# Fitting a nanobody to the surface of DsrH

A surface rich in polar groups poses a chemical problem: a binder must displace water and replace the hydrogen bonds that water provided. This site on DsrH, a protein from Bermanella, mixes amides, acids and exposed backbone with nonpolar side chains, spread over a helix, strands and loops. The binder is a nanobody of 113 residues.

Target sequence: MSHSNNLHLVQRSPFTHSSLKDCLNVASENDSILLMQDGVFALQQSLNPKQAIYAIKADCLARGLDTNLQNVQYLSMDEMVTLCSQHKQSISWF

Starting nanobody: DVQLQASGGGSVQAGGSLRLSCVASQNPDDIGQMGWYRQVPGSQRERVALILFDKPFIAGSVEGRFTISRDNAKNSIYLQMNNLKPEDSAVYYCRAGRGSYYWGQGTQVTVSS

The predicted pose of the binder on its target:
Amino acid sequence: MSHSNNLHLVQRSPFTHSSLKDCLNVASENDSILLMQDGVFALQQSLNPKQAIYAIKADCLARGLDTNLQNVQYLSMDEMVTLCSQHKQSISWF
Amino acid sequence: DVQLQASGGGSVQAGGSLRLSCVASQNPDDIGQMGWYRQVPGSQRERVALILFDKPFIAGSVEGRFTISRDNAKNSIYLQMNNLKPEDSAVYYCRAGRGSYYWGQGTQVTVSS
């Protein structure tokens, strides 16, 4: 998996589902992780994976979450489309 | 680690223009993303522009007035600010990274009416 370039879309809270944990078990270090919907609740815990971390800004705002964390790139939906286009494939984690 | 040096701030009258520069210590292709943020006292930093891979994105509040560009040969990004308004007055910061993110020091922009 050392040459993988996948984008992982994590849509469920790590406090209620294993989606993020399962994702991190299979993601290569060149993969990226996009937190969206309830997946953005992952930002309430210490999250230091090797992969780049993105989060949908609107989903964070709707849940009252900080949108200024230094280790996260917050995105609009238009920016998400560009992010998806720059990866080999997108993998959804419900 | 990435070192960022921002410059180009100053005072200008409303309707004027400024160009901010940010020089990175590493080739931007290795960094992933670069962007410009601004902050007024008492508020959180607001992103005004982002280059995500090779595509520029401009915040709606400054769309049509600000442009972001990159010169990979100089490890630099620029923010061209046209038709400046007093509400654009802020400290401007560049930011870059992937996985870990780095900030330049701020450069003050002051727009007088």

Numbering runs sequentially along each chain, not by an antibody scheme. All structures here are computed, and every effect on binding is a judgment from a structure prediction model's rating of the interface, not a measurement.

At the outset, the binder's CDR2 loop lies against the target helix bearing E79 and T82, CDR1 meets target Y54 and Q73, and CDR3 reaches the loops around target N30 and Q70. Each round makes one mutation in the parent sequence, the best design so far, and is compared with it.

## The CDR2 and CDR3 loops

Round 1 changes F to Y at position 57, in CDR2, and is predicted to be strongly deleterious. The phenylalanine lies across target D78, E79 and T82, whereas the variant yields no reliable binding arrangement. The added hydroxyl may be hard to accommodate there, and the parent stays.

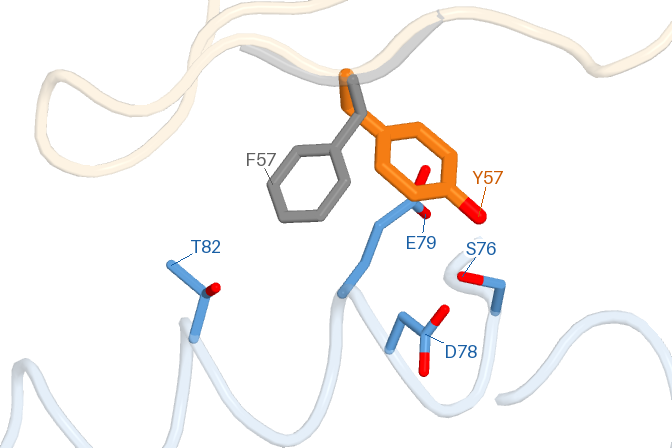
F to Y at position 57, overlaid on the parent's pose, with the old side chain in gray, the new one in orange and target S76, D78, E79 and T82 in blue. Each close-up shows one of several predicted models, with close polar atoms joined by dashes; the description keeps to bonds found in a majority of the models.

In round 2, S to N at position 100, in CDR3, comes out ahead in the prediction and is carried forward. Neither residue touches the target consistently, although binder R95 gains a hydrogen bond to target Q73. An indirect effect on the loop's shape is possible, but the contacts do not establish the cause.

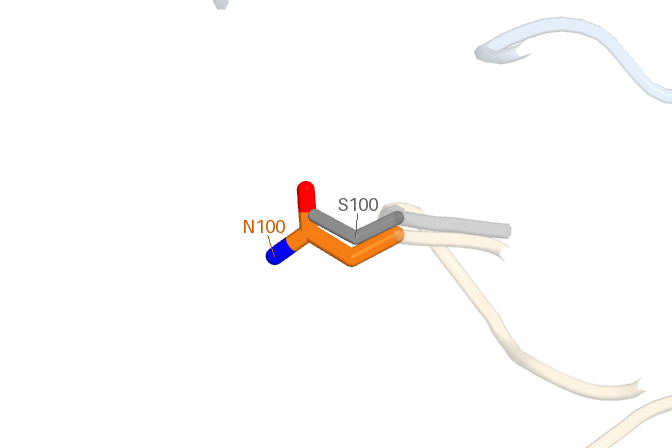
S to N at position 100, with no target residue near enough to draw.

Round 3, L to F at position 50 in CDR2, is predicted to be neutral. The leucine touches target Q73, and the larger ring also reaches target L75 and E79, while binder L52 loses its contact with E79. The gain and loss may cancel, and leucine is kept.

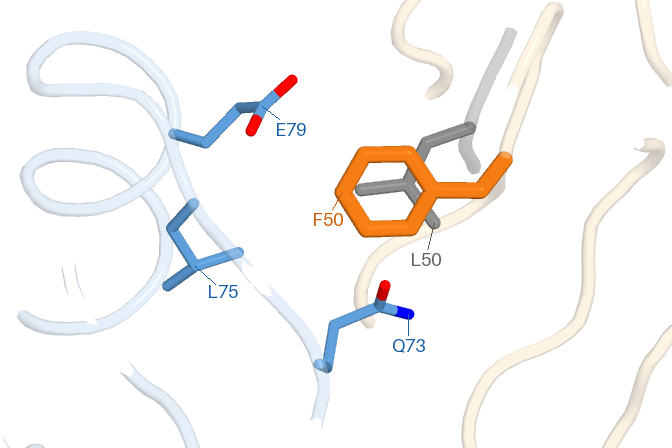
L to F at position 50, beside target Q73, L75 and E79.

## From the strands to the helix

With Q to V at position 33, in CDR1, round 4 gives a design that is less likely to bind, by the model. The glutamine rests against target Y54 and hydrogen bonds to it. Valine touches target Q73 instead and has no polar group to offer, which plausibly explains the loss. The parent is unchanged.

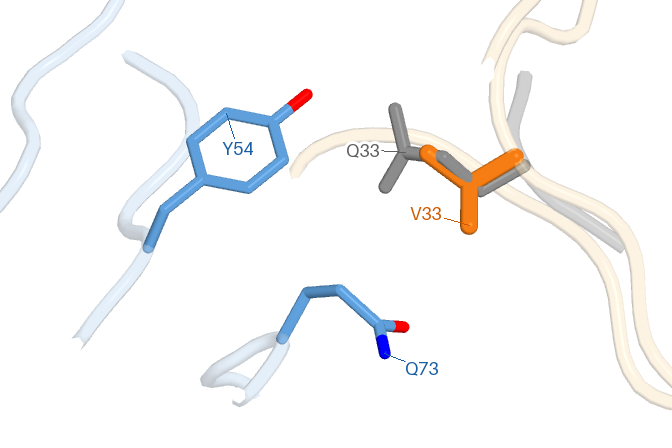
Q to V at position 33, near target Y54 and Q73.

Round 5 changes R to Y at position 95, in CDR3, and falls far behind in the prediction. The arginine hydrogen bonds to target Q73 and to the backbone of target Q70 and V72. Tyrosine probably cannot replace a guanidinium group, which donates in several directions at once, and the model cannot place the variant with confidence. Arginine stays.

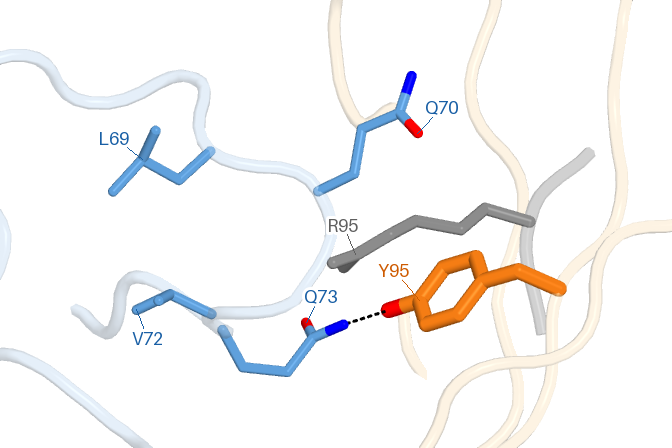
R to Y at position 95, with target L69, Q70, V72 and Q73.

F to M at position 57, in round 6, is predicted to be highly deleterious and is discarded. The ring's fit against target D78, E79 and T82 gives way to an uncertain complex. Since flexible methionine and hydroxyl-bearing tyrosine both fare badly, this spot seems to need a flat, wholly nonpolar side chain.

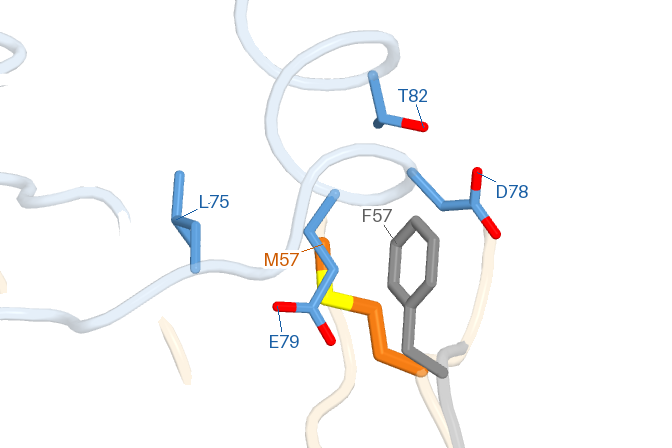
F to M at position 57, overlaid on the parent's pose near target L75, D78, E79 and T82.

In round 7, L to I at position 52, in CDR2, makes the design much less likely to bind, by the model. Leucine nestles against target E79 and T82, but its isomer gives no trustworthy pose. Isoleucine branches closer to the backbone, which may disturb the loop or its fit to the helix. Leucine remains.

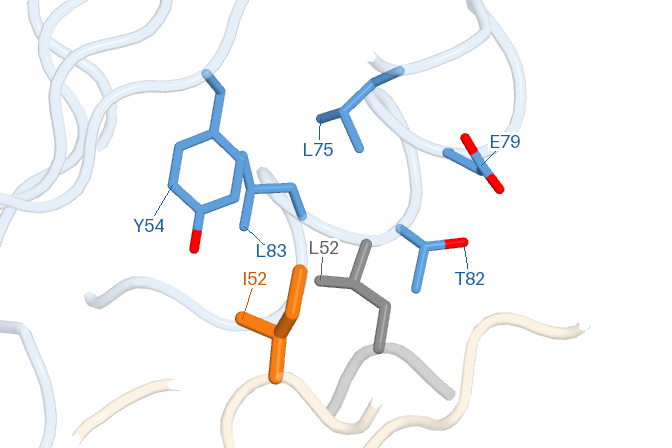
L to I at position 52, among target Y54, L75, E79, T82 and L83.

## CDR1 beside target Y54

Round 8, G to E at position 32, is predicted to be beneficial. Glycine makes no lasting contact, while glutamate hydrogen bonds to target Y54, whose hydroxyl is a natural donor for a carboxylate. Binder R98 also shifts, trading its bond to target S32 for one to the backbone of target D31 and a contact with target N30. The new bond to Y54 is a likely source of the gain, and the mutation joins the parent sequence.

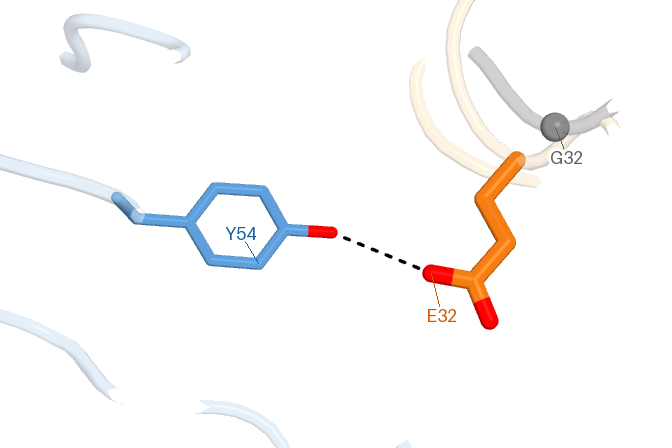
G to E at position 32, next to target Y54.

Q to I at position 33, in round 9, comes out far behind in the prediction and is dropped. Isoleucine preserves the glutamine's contact with target Y54 and Q73 but not its hydrogen bond to Y54. Binder Q44 loses a bond to target N68, and binder R98 gives up its recent gains. As with valine, nonpolar contact appears to be a poor substitute for hydrogen bonding here.

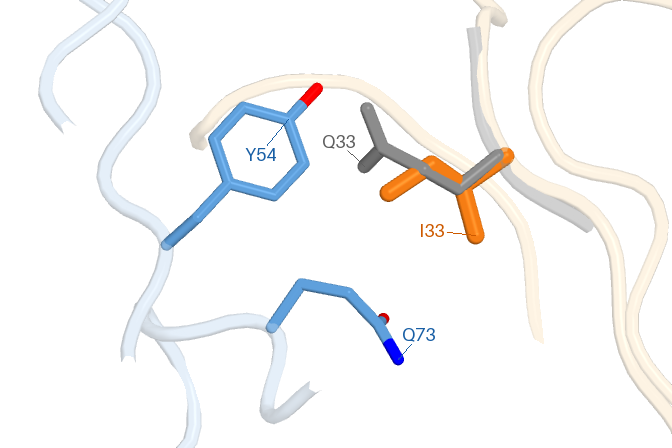
Q to I at position 33, beside target Y54 and Q73.

## CDR2 along the helix

Round 10 changes L to F at position 52, with a neutral predicted effect. The ring keeps leucine's contacts with target E79, T82 and L83 and adds target Y54 and L75, but binder Q33 loses its hold on Y54. Leucine is retained. The room for phenylalanine suggests that isoleucine's difficulty is shape rather than size.

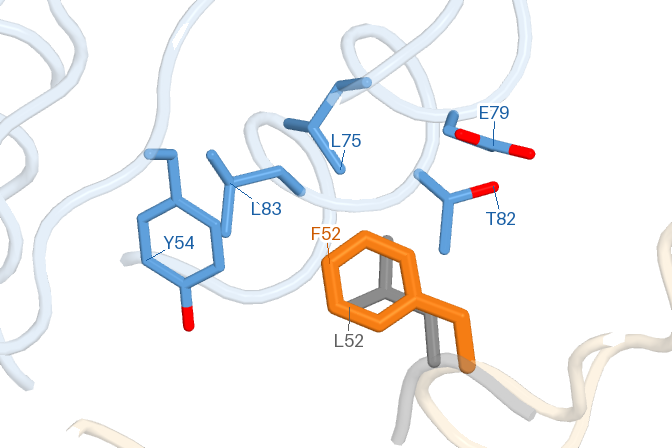
L to F at position 52, among target Y54, L75, E79, T82 and L83.

In round 11, K to S at position 55 comes out level in the prediction, so the parent stands. Lysine leans on target T82, which serine only grazes. Neither the charge nor the length of this side chain seems to matter much.

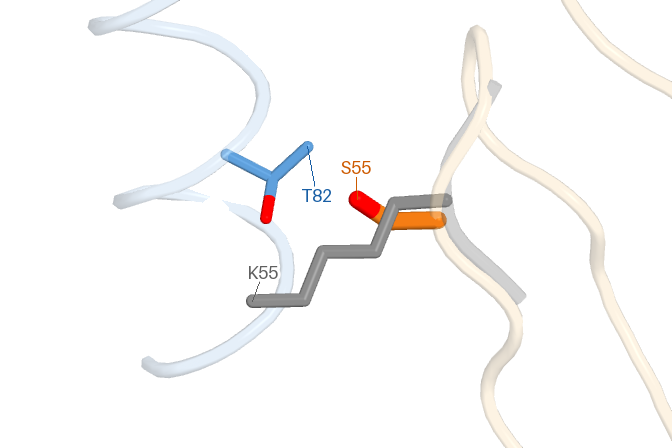
K to S at position 55, near target T82.

Round 12, F to L at position 53, is predicted to be deleterious and is not kept. Phenylalanine covers target L83, Q86 and H87. Leucine retains Q86 and touches target M1, but leaves L83 and H87, and binder L52 also loses L83. The broad ring probably covers this end of the helix better.

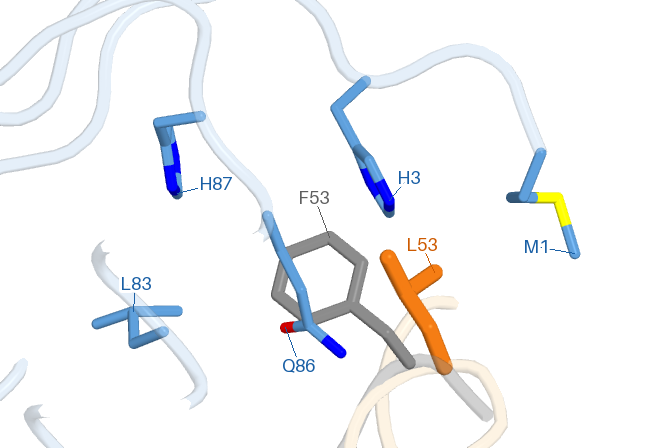
F to L at position 53, with target M1, H3, L83, Q86 and H87.

## Around target Q73

R to L at position 95, in round 13, leaves the design far less likely to bind, by the model. Leucine cannot make arginine's hydrogen bonds to target Q73 and the backbone of Q70 and V72, and no dependable pose emerges. Together with the tyrosine result, this points to a need for arginine's reach and donor groups, and the parent keeps them.

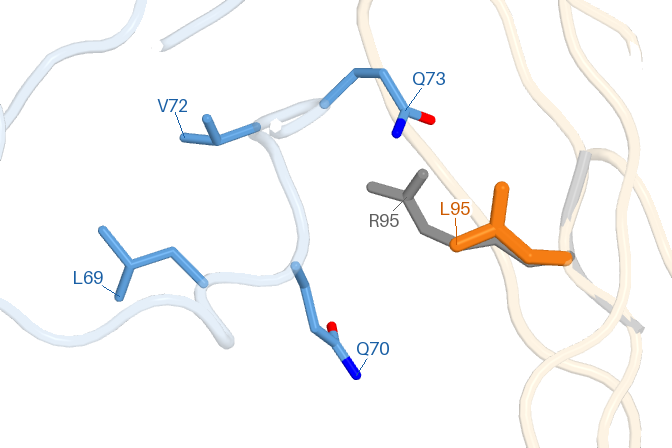
R to L at position 95, overlaid on the parent's pose near target L69, Q70, V72 and Q73.

Round 14 changes Q to S at position 33, which comes out ahead in the prediction and enters the parent sequence. Glutamine touches target Y54 and Q73 and hydrogen bonds to Y54. Serine bonds to Q73 instead, and binder R98 regains its bond to target S32. With binder E32 already engaging Y54, a small polar neighbour may divide the work better. Unlike valine and isoleucine, serine can still hydrogen bond.

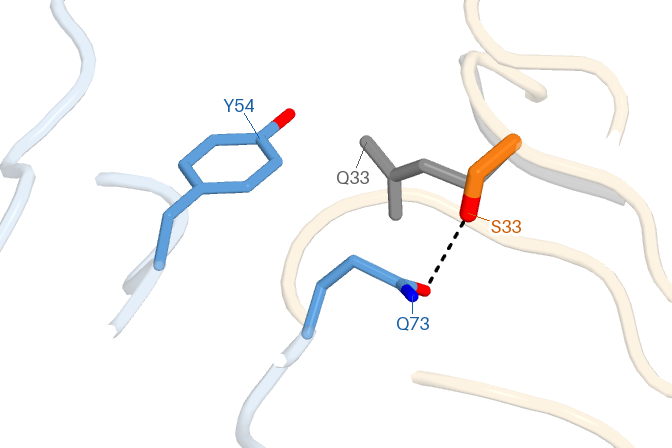
Q to S at position 33, beside target Y54 and Q73.

In round 15, L to F at position 50 is tried in this newer parent and is again predicted to be neutral. Leucine now touches target E79, and phenylalanine adds target Q73 and L75. The wider contact brings no evident advantage, so leucine stays.

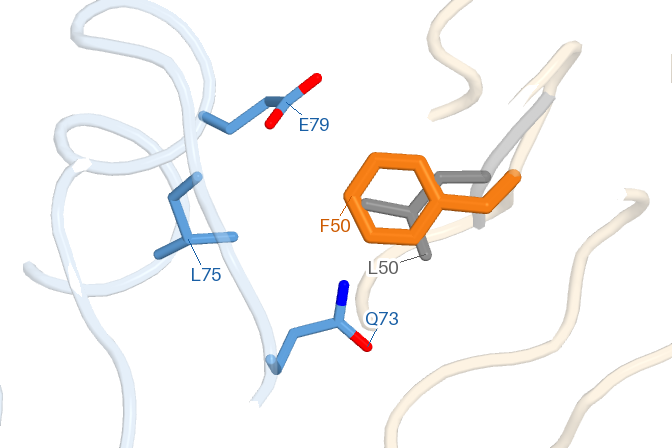
L to F at position 50, near target Q73, L75 and E79.

## CDR3 and the target's loops

After G to T at position 99, in round 16, the design is about as likely to bind as before, by the model. Glycine skims target A52 and N71, while threonine meets target Q51. Binder R47 and Y101 gain hydrogen bonds as binder R95 and R98 lose some, apparently an even exchange. Glycine is kept.

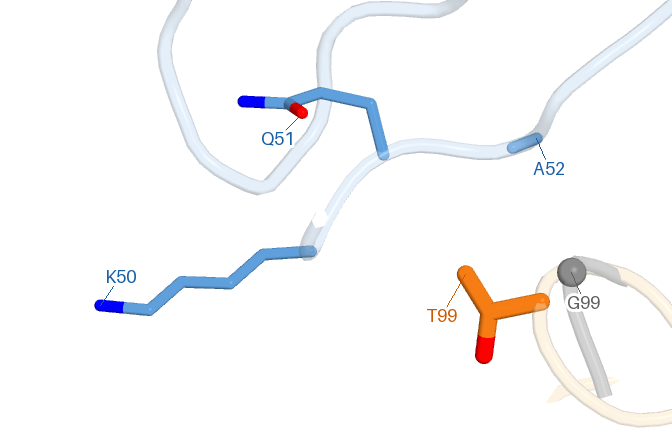
G to T at position 99, with target K50, Q51 and A52.

Round 17, Y to D at position 101, is predicted to be strongly deleterious and is set aside. Both residues touch target N71, but the backbone hydrogen bond from position 101 to target Q70 disappears, and binder R98 loses target S32 and A52. Replacing a broad ring with a short, charged group may unsettle CDR3.

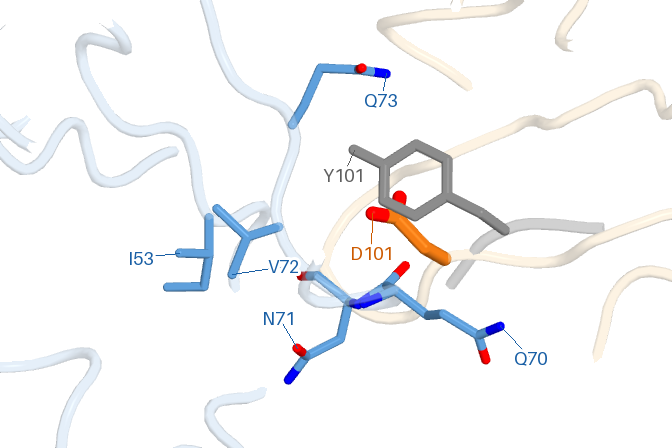
Y to D at position 101, near target I53, Q70, N71, V72 and Q73.

## What the surface asks of a binder

The best design carries S to N at position 100, G to E at position 32 and Q to S at position 33. It comes out far ahead of the starting nanobody in the prediction, with a confidently modelled interface.

Final nanobody: DVQLQASGGGSVQAGGSLRLSCVASQNPDDIESMGWYRQVPGSQRERVALILFDKPFIAGSVEGRFTISRDNAKNSIYLQMNNLKPEDSAVYYCRAGRGNYYWGQGTQVTVSS

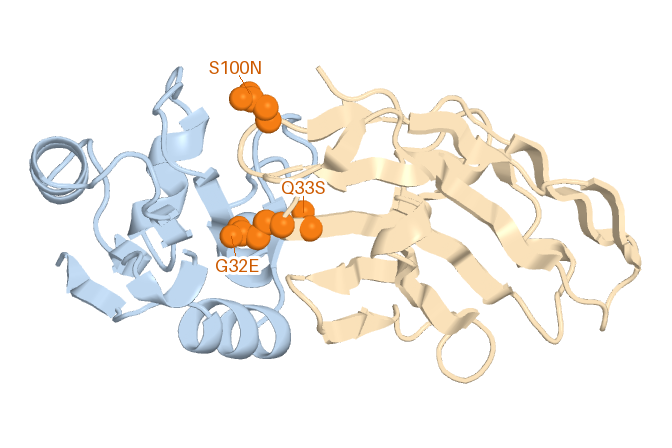
The final complex, with the target in pale blue, the binder in pale orange and the side chains that differ from the start as orange spheres.

Against the target helix, the predictions favor nonpolar side chains of particular shapes: phenylalanine at binder positions 53 and 57, and leucine or phenylalanine at 50 and 52. Position 55 tolerates a smaller residue.

On the strands and loops, they favor well-placed hydrogen bonds: binder E32 to target Y54, binder S33 to target Q73, and binder R95 to Q73 and the nearby backbone. CDR3 also does better with tyrosine at 101 and, for unclear reasons, asparagine at 100. Binder R47, in a salt bridge with target E79, and binder R98, bonded to the loop around target N30, contribute contacts but are never mutated.

The predictions argue against branched nonpolar residues at 33, isoleucine at 52, leucine at 53, aspartate at 101, and the tested replacements for F57 and R95. On this surface they reward matching shape and hydrogen bonding, while extra contact area alone earns little.